A binder for the RibD C-terminal domain protein from Verrucomicrobiota faces a mixed chemical problem: the site combines hydrophobic strands and helices, loops with backbone groups available for hydrogen bonding, and charged side chains of both signs. All structures and binding outcomes here are computed predictions, and none comes from an experiment.

The target sequence is: MLTLIAAQTLDGFIARQNQPGTDFCSDADAAFLRSALKDFDSLVMGRKTYDTLRDRIQNSDTTRYLRKIVTRDPASHAADTKPDLVEFTSAPPDEILAELAKRGRNKTALLGGGEIYTRFLSAGLVDELWITIEPLLFGAGTPLLSQPLELQFKLHSSAPLGKNALLLKYLPQK

The starting binder, a 68-residue helical miniprotein, is: SIDWKEVTDEELENMSGKELADLYEQYAKDNGDMAGYKAMAKARKEGNLQMYFLLTIFFILDLEEKRQ

A model of the two together, with the target as the first chain:
Amino acid sequence: MLTLIAAQTLDGFIARQNQPGTDFCSDADAAFLRSALKDFDSLVMGRKTYDTLRDRIQNSDTTRYLRKIVTRDPASHAADTKPDLVEFTSAPPDEILAELAKRGRNKTALLGGGEIYTRFLSAGLVDELWITIEPLLFGAGTPLLSQPLELQFKLHSSAPLGKNALLLKYLPQK
Amino acid sequence: SIDWKEVTDEELENMSGKELADLYEQYAKDNGDMAGYKAMAKARKEGNLQMYFLLTIFFILDLEEKRQ
């Protein structure tokens, strides 16, 4: 089971266009943030996402999550590799998930970025979307997807987060 | 002010997003985590919602590990 987890603006951007702007405040509350990864036993992310999270990931001793980092050059990350904790791969999406399943890791969170979201969505491998909608409009910026895709989903649930944010959960339309 | 070492689960659950970001910045400074501090500040200034969201999730998980 693979769950895509993301936060975006009302108008669909995960990041502002590369220019300084007014500092923002997220409305996501700590109760959701604490629970967001609770039910997962593996995390999949791109190398750029890993680079930003590196200190958090490398300083964590928890064995709860196997962290898989998708990169074109796994060998260049040997110093960061920790078997069963932090591993790097150039494998395609279906092979990554098949390996995780063989290792008993059946509940995977997909943490982006946009190229990673797009690759796993294109492969038809995403079983659920968890989208946090922040009360912001950017008008331009980095969208959730790095390439065009036409996919349909059915609403599973919606709930307020904090004062002004919204959590949406979607299932694939088949 | 609330020390991150002493923050209770109830206090965390009642924090606004701004209060939580302020707690994270204090935590990063206190632990000498200059890369993490700079990453959070950069994400907020550039409006990188996805990265801010992930940094905050991982901060909370790290905080829970270290409060024991």
């Amino acid at each position: 089971m693979l769950t895509l987890i993301a936060a975006q603006t009302l108008d669909g951007f995960i990041a502002r266009q590369n220019q300084p702007g007014t500092d923002f405040c997220s409305d996501a509350d700590a109760a959701f943030l604490r629970s967001a990864l609770k039910d997962f036993d593996s995390l999949v992310m791109g190398r750029k996402t890993y680079d930003t999270l590196r200190d958090r990931i490398q300083n964590s001793d928890t064995t709860r999550y196997l962290r898989k980092i998708v990169t074109r050059d796994p060998a260049s990350h040997a110093a960061d590799t920790k078997p069963d904790l932090v591993e790097f791969t150039s494998a395609p999406p279906d092979e990554i998930l098949a390996e995780l399943a063989k290792r008993g890791r059946n509940k995977t969170a997909l943490l982006g970025g946009g190229e990673i979201y797009t690759r796993f969505l294109s492969a038809g491998l995403v079983d659920e979307l968890w989208i946090t909608i922040e009360p912001l409009l950017f008008g331009a910026g980095t969208p959730l997807l790095s390439q065009p895709l036409e996919l349909q989903f059915k609403l599973h649930s919606s709930a307020p987060l904090g004062k002004n944010a919204l959590l949406l959960k979607y299932l694939p339309q088949k | 002010s609330i020390d991150w070492k002493e923050v209770t689960d109830e206090e965390l659950e009642n924090m606004s997003g701004k209060e939580l970001a302020d707690l994270y910045e204090q935590y990063a400074k206190d632990n000498g985590d200059m890369a993490g501090y700079k990453a959070m500040a950069k994400a907020r200034k550039e409006g990188n919602l996805q990265m801010y969201f992930l940094l905050t999730i991982f901060f909370i998980l790290d905080l829970e590990e270290k409060r024991q």

Substitutions are always in the binder, and each variant is compared with the parent sequence, the best design up to that point.

Do Leu49 to Thr and Gln50 to Met reduce the predicted hold on the target? No, the hold is about the same. At the start of the binder's fourth helix, Thr49 gives up packing against target Thr9, Leu136 and Phe138, while Met50 loses glutamine's side-chain hydrogen bonds. Both keep their backbone bonds to target Ile14, which may explain the tolerance. Neither is kept.

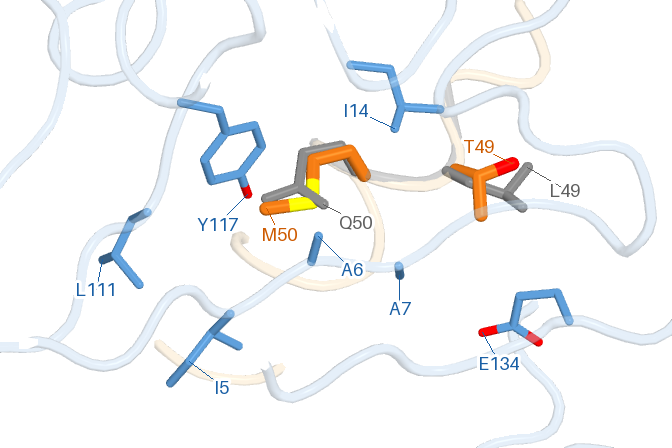
Leu49 to Thr and Gln50 to Met near target Ala7, Ile14 and Tyr117, with old side chains gray, new ones orange and target residues blue. Each close-up shows one of several predicted models, with close polar atoms joined by dashes; the text follows the consensus of the predictions, so the two can differ.

Is the variant with Asp33 to Glu, Ala39 to Thr, Asn48 to Ile and Phe53 to Met predicted to improve on the parent sequence? No, it is a large step backward. In the parent, Asp33 pairs with target Arg56, and Phe53 lies among target Ile5, Phe32 and Leu33. The variant cannot be placed reliably, so contacts offer no explanation.

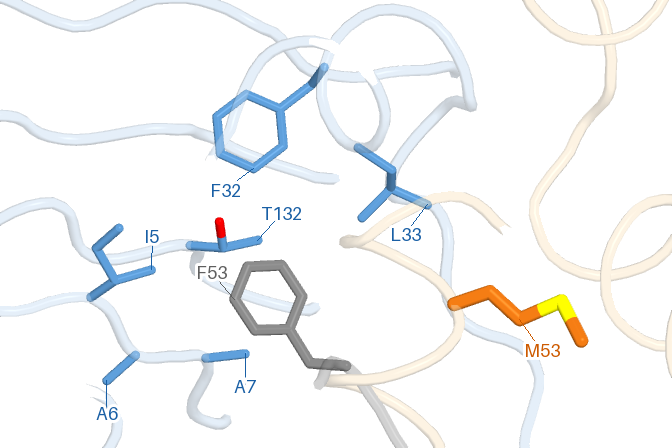
Phe53 to Met, laid onto the parent's pose, near target Ile5, Phe32 and Leu33.

Are Gly17 to Ser, Arg44 to Tyr, Tyr52 to Phe and Ile60 to Gln tolerated without loss of predicted affinity? No, modelled affinity is lost. Tyr44 forfeits the salt bridge to target Asp23, and Gln60 leaves target Leu33 while hydrogen bonding to Ala31 and Arg34. The new polar contacts may not repay those losses, though no single substitution can be blamed.

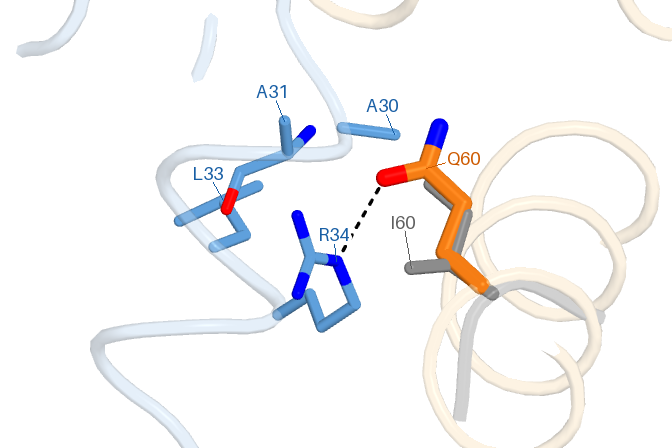
Ile60 to Gln beside target Ala30, Ala31, Leu33 and Arg34.

How do Leu49 to Lys and Glu64 to Met rate: helpful, harmful or neutral? They hurt predicted binding. Lys49 gains a salt bridge to target Glu134, while Met64 loses one to target Arg34. That loss could be responsible, as could the cost of placing a charge beside the target's nonpolar Phe24, Leu136 and Phe138.

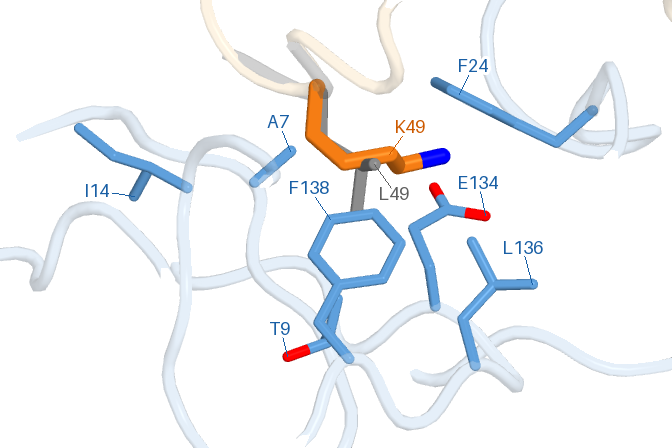
Leu49 to Lys among target Phe24, Glu134, Leu136 and Phe138.

Does the variant with Asp33 to Trp and Glu65 to Arg still hold on as well as before? No, it is predicted to hold far less well. Tryptophan cannot replace the salt bridge to target Arg56, and Arg65 reverses a charge at the edge of the interface. With no dependable model of the complex, the cause remains uncertain.

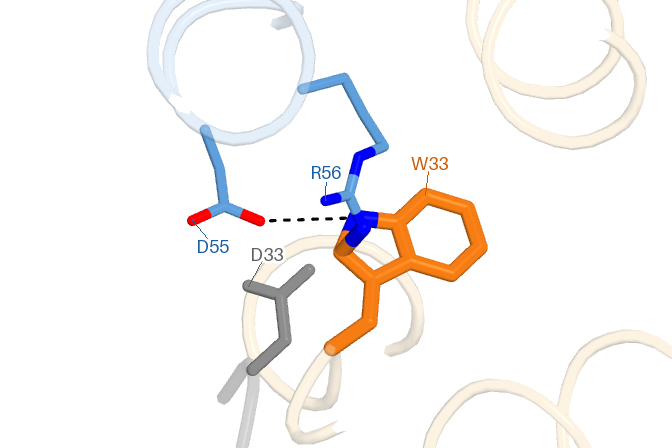
Asp33 to Trp with target Asp55 and Arg56.

Do Gln50 to Ser and Leu55 to Val weaken or strengthen the grip? Neither, as the computed grip is essentially unchanged. Ser50 drops hydrogen bonds to target Ile5, Ala7, Leu111 and Tyr117 but keeps the backbone bond to Ile14. Val55 still touches target Leu53, though no longer Thr52. Glutamine's polar network again appears dispensable, and the parent stays.

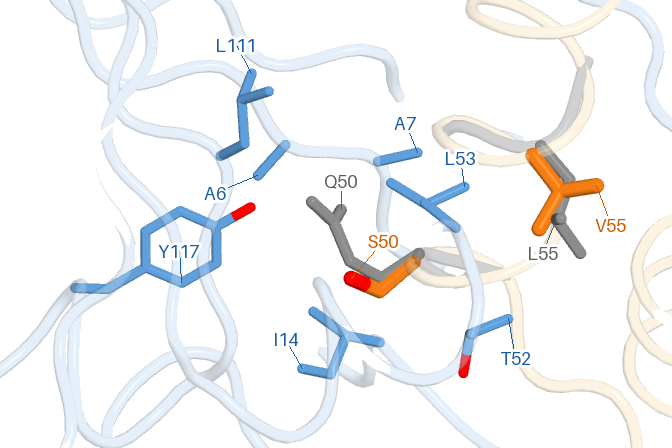
Gln50 to Ser and Leu55 to Val near target Ile14, Thr52, Leu53 and Tyr117.

Does Phe58 to Tyr reduce how well the binder holds on? Yes, the predicted hold is reduced. This fourth-helix ring keeps target Leu53, Arg56 and Ile57 but loses Leu37, Leu43 and Leu111. The added hydroxyl is probably hard to bury among these leucines.

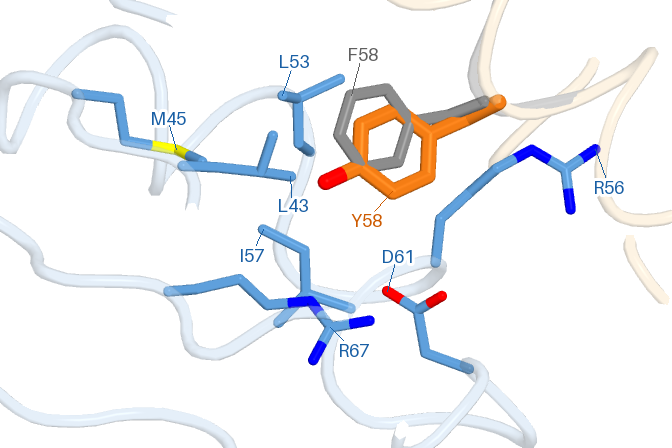
Phe58 to Tyr near target Leu43, Leu53, Arg56 and Ile57.

Are Ala39 to Met and Arg44 to Tyr together predicted to be an improvement? No, they are a long step backward. In the binder's third helix, Ala39 only grazes target Thr52, while Arg44 pairs with target Asp23. Added bulk or lost charge might matter, but the variant's placement is too uncertain to tell.

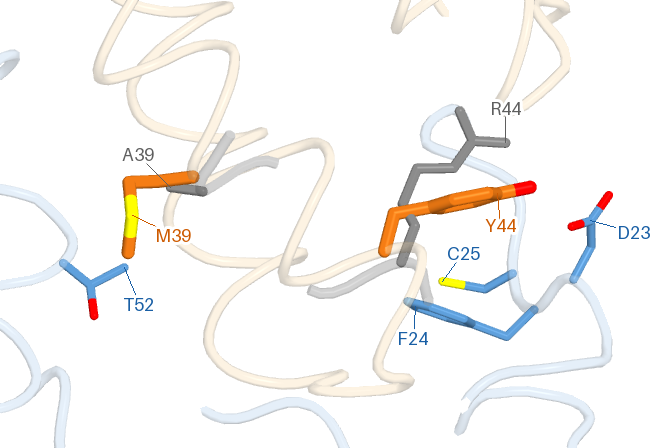
Arg44 to Tyr and Ala39 to Met with target Asp23, Phe24 and Thr52.

Is Leu49 to Ile tolerated without loss of affinity? Yes, and predicted affinity even improves. Ile49 retains target Gln8, Thr9, Phe24 and Phe138, gains Ala7 and leaves Glu134 and Leu136. Binder Arg44 also gains a backbone bond to target Phe24, although that appeared in neutral variants too. Isoleucine may suit the pocket by branching near the backbone, like threonine, while staying nonpolar. Ile49 is carried forward.

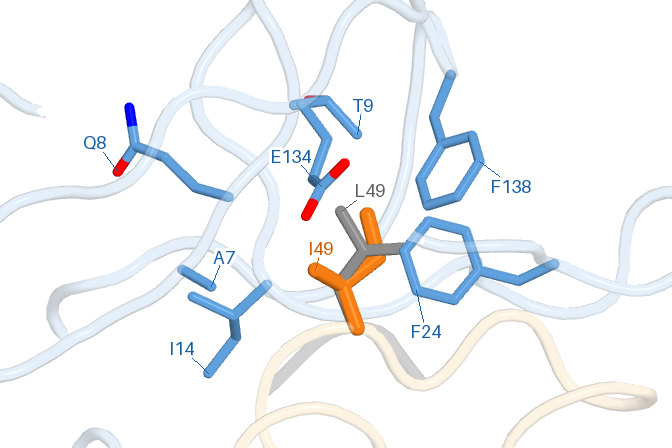
Leu49 to Ile among target Ala7, Thr9, Phe24 and Phe138.

Do Arg44 to Tyr, Lys45 to Glu, Glu46 to Ser and Ile49 to Leu help, hurt or make no difference? They hurt predicted binding badly. Positions 44 and 45 lose their backbone hydrogen bonds to target Phe24 and Arg16, while position 46 remains peripheral. Looser attachment to this target loop may compound the loss of isoleucine.

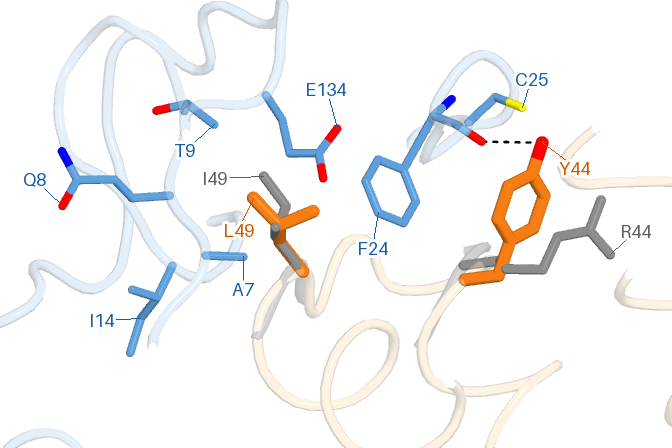
Ile49 to Leu and Arg44 to Tyr near target Ile14, Phe24 and Cys25.

With Gly36 to Ser and Ile60 to Leu, does the binder hold on as well as before? Yes, and in the prediction even better. Ser36 hydrogen bonds to target Arg56, where glycine made no steady contact, and Leu60 keeps the packing against target Leu33 and Arg34. Binder Tyr52 also gains a bond to the backbone of target Ser26. Either substitution could contribute, and both join the parent sequence.

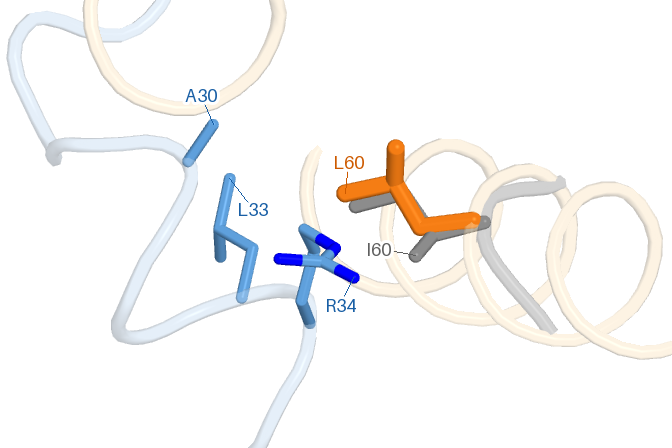
Ile60 to Leu beside target Ala30, Leu33 and Arg34.

Do Arg44 to Asn and Lys45 to Arg weaken or strengthen the grip? They weaken the modelled grip. Arg45 preserves the backbone bond to target Arg16. Asn44 hydrogen bonds to target Phe24 and Cys25, but the backbone-to-backbone pairing with Phe24 disappears, as does binder Tyr52's bond to target Ser26. The loop seems less well matched.

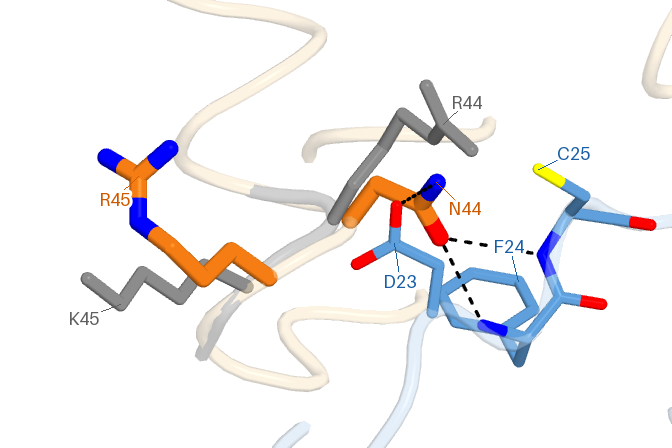
Arg44 to Asn and Lys45 to Arg with target Asp23, Phe24 and Cys25.

Do Lys45 to Arg, Gly47 to Ala, Leu55 to Glu and Leu60 to Gln reduce the hold? Yes, the predicted hold is greatly reduced. Ala47 adds packing against target Arg16 and Phe138, but Glu55 loses target Thr52, and Gln60 loses target Leu33. Making the fourth helix's contact surface more polar is a plausible cause.

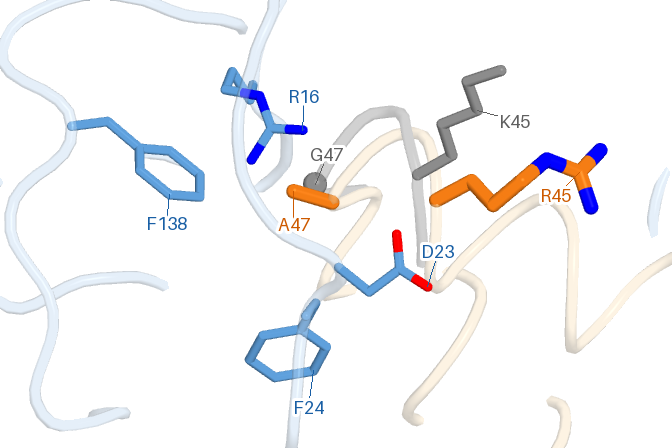
Gly47 to Ala and Lys45 to Arg near target Arg16, Phe24 and Phe138.

Is the variant with Tyr52 to Ile and Leu55 to Tyr predicted to improve on its parent? No, it is roughly equal and is not kept. Ile52 retains target Phe24 but loses Cys25 and Ser26, whereas Tyr55 keeps leucine's packing and adds a hydrogen bond to target Thr52. Gains and losses may cancel.

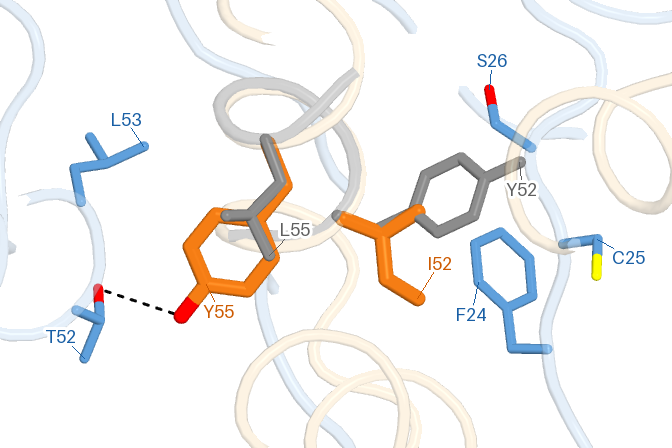
Tyr52 to Ile and Leu55 to Tyr with target Phe24, Ser26, Thr52 and Leu53.

Are Ala35 to Pro, Arg44 to Tyr, Ile49 to Leu and Phe53 to Met tolerated? No, much predicted affinity is lost. No trustworthy arrangement emerges to show why. Proline may disrupt the binder's third helix, and the favorable isoleucine is gone as well.

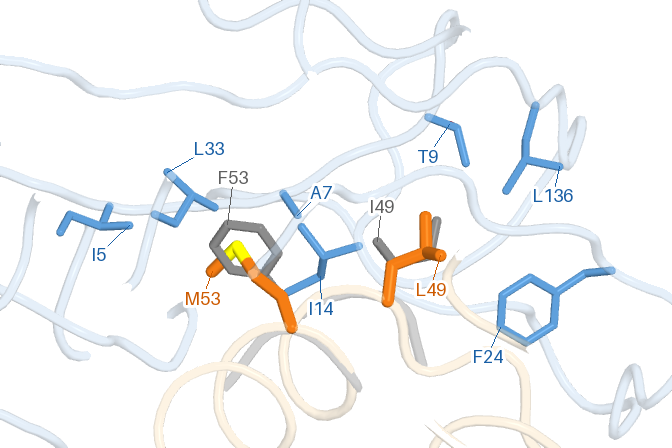
Ile49 to Leu and Phe53 to Met with target Ala7, Ile14, Phe24 and Leu33.

How do Leu12 to Arg, Ala21 to Tyr, Arg44 to His and Phe53 to Ile rate? They hurt computed binding severely. Arg12 brings a like charge near target Arg34, which loses its salbridge partner, binder Glu13. His44 loses the hydrogen bonds to target Phe24, and Ile53 keeps target Ala7 but not Phe32, Leu33 or Thr132. Repulsion and lost contacts may both contribute.

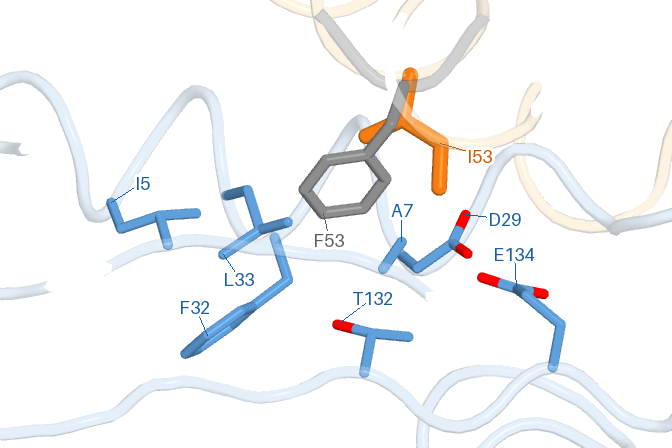
Phe53 to Ile near target Ala7, Phe32, Leu33 and Thr132.

Does the variant with Glu13 to Asp, Phe53 to Met, Leu55 to Phe and Ile57 to Met hold on as well as before? Yes, and it is expected to hold even better, so all are carried forward. Asp13 keeps the salt bridge to target Arg34, and Phe55 extends its packing to target Arg56. Met53 lies against target Ile5, Ala6 and Ala7, leaving Phe32 and Leu33, both of which binder Met57 covers. This sharing might explain why Met53 fares better here, although its earlier appearances came with other potentially damaging substitutions.

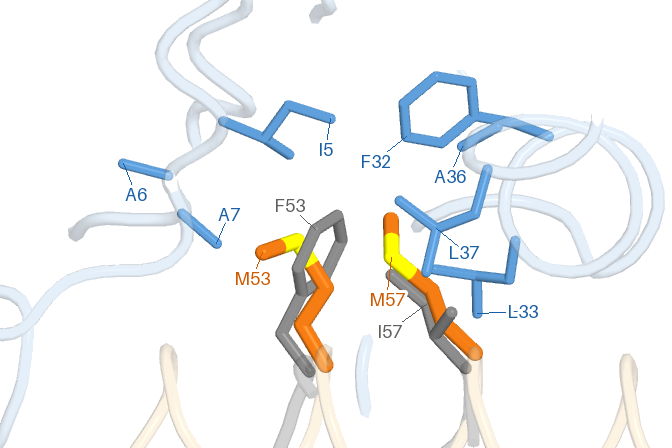
Phe53 to Met and Ile57 to Met among target Ile5, Ala7, Phe32, Leu33 and Leu37.

Does Leu61 to Glu weaken or strengthen the grip? Neither, as the predicted grip barely moves. Late in the fourth helix, Glu61 trades packing against target Leu37 for a salt bridge to target Arg64 and a hydrogen bond to target Tyr65. These polar partners apparently compensate, and the parent keeps leucine.

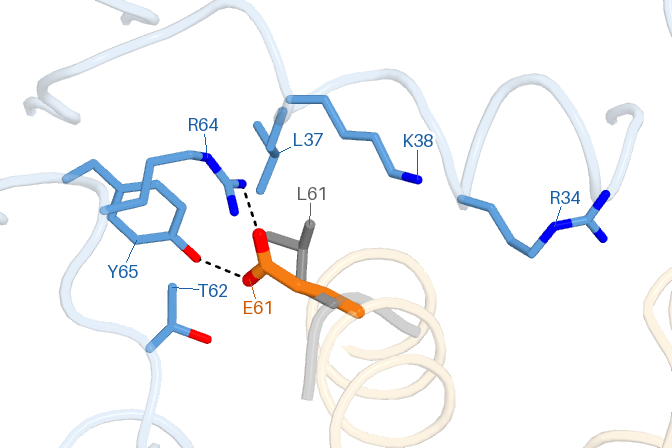
Leu61 to Glu near target Leu37, Arg64 and Tyr65.

The best design overall carries Glu13 to Asp, Gly36 to Ser, Leu49 to Ile, Phe53 to Met, Leu55 to Phe, Ile57 to Met and Ile60 to Leu. It is predicted to bind far better than the starting binder, with a confidently modelled interface.

Its sequence is: SIDWKEVTDEELDNMSGKELADLYEQYAKDNGDMASYKAMAKARKEGNIQMYMLFTMFFLLDLEEKRQ

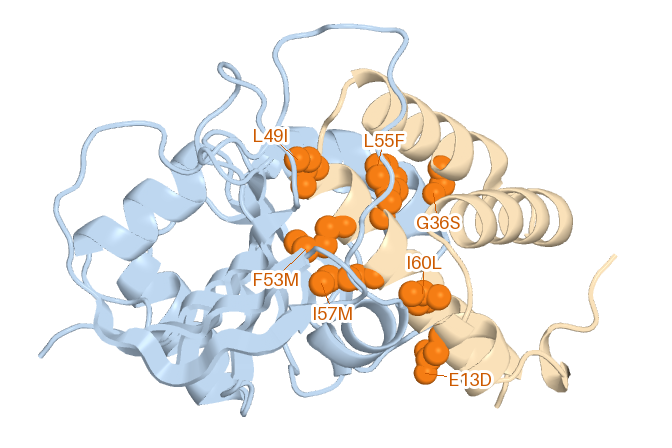
The final complex, with the target pale blue, the binder pale orange and side chains that differ from the start as orange spheres.

The predictions favor a binder whose fourth helix presents a largely hydrophobic face. The clearest preferences, each tested alone, are isoleucine over leucine at 49 and phenylalanine over tyrosine at 58. Met53, Phe55 and Met57 are favored as part of one group, and Leu60 together with Ser36. Around that face, the favored models keep backbone hydrogen bonds from binder positions 44, 45, 47, 49 and 50 to target Phe24, Arg16 and Ile14, and set acidic side chains against target Arg34 and Arg56. Binder positions 50, 52 and 61 appear more forgiving, and 55 accepts aliphatic or aromatic residues.

The predictions disfavor variants that replace Arg44 or Asp33, or that introduce Lys49, Glu55, Gln60, Arg12 or Pro35 into the binder, although each of these was seen only alongside other substitutions.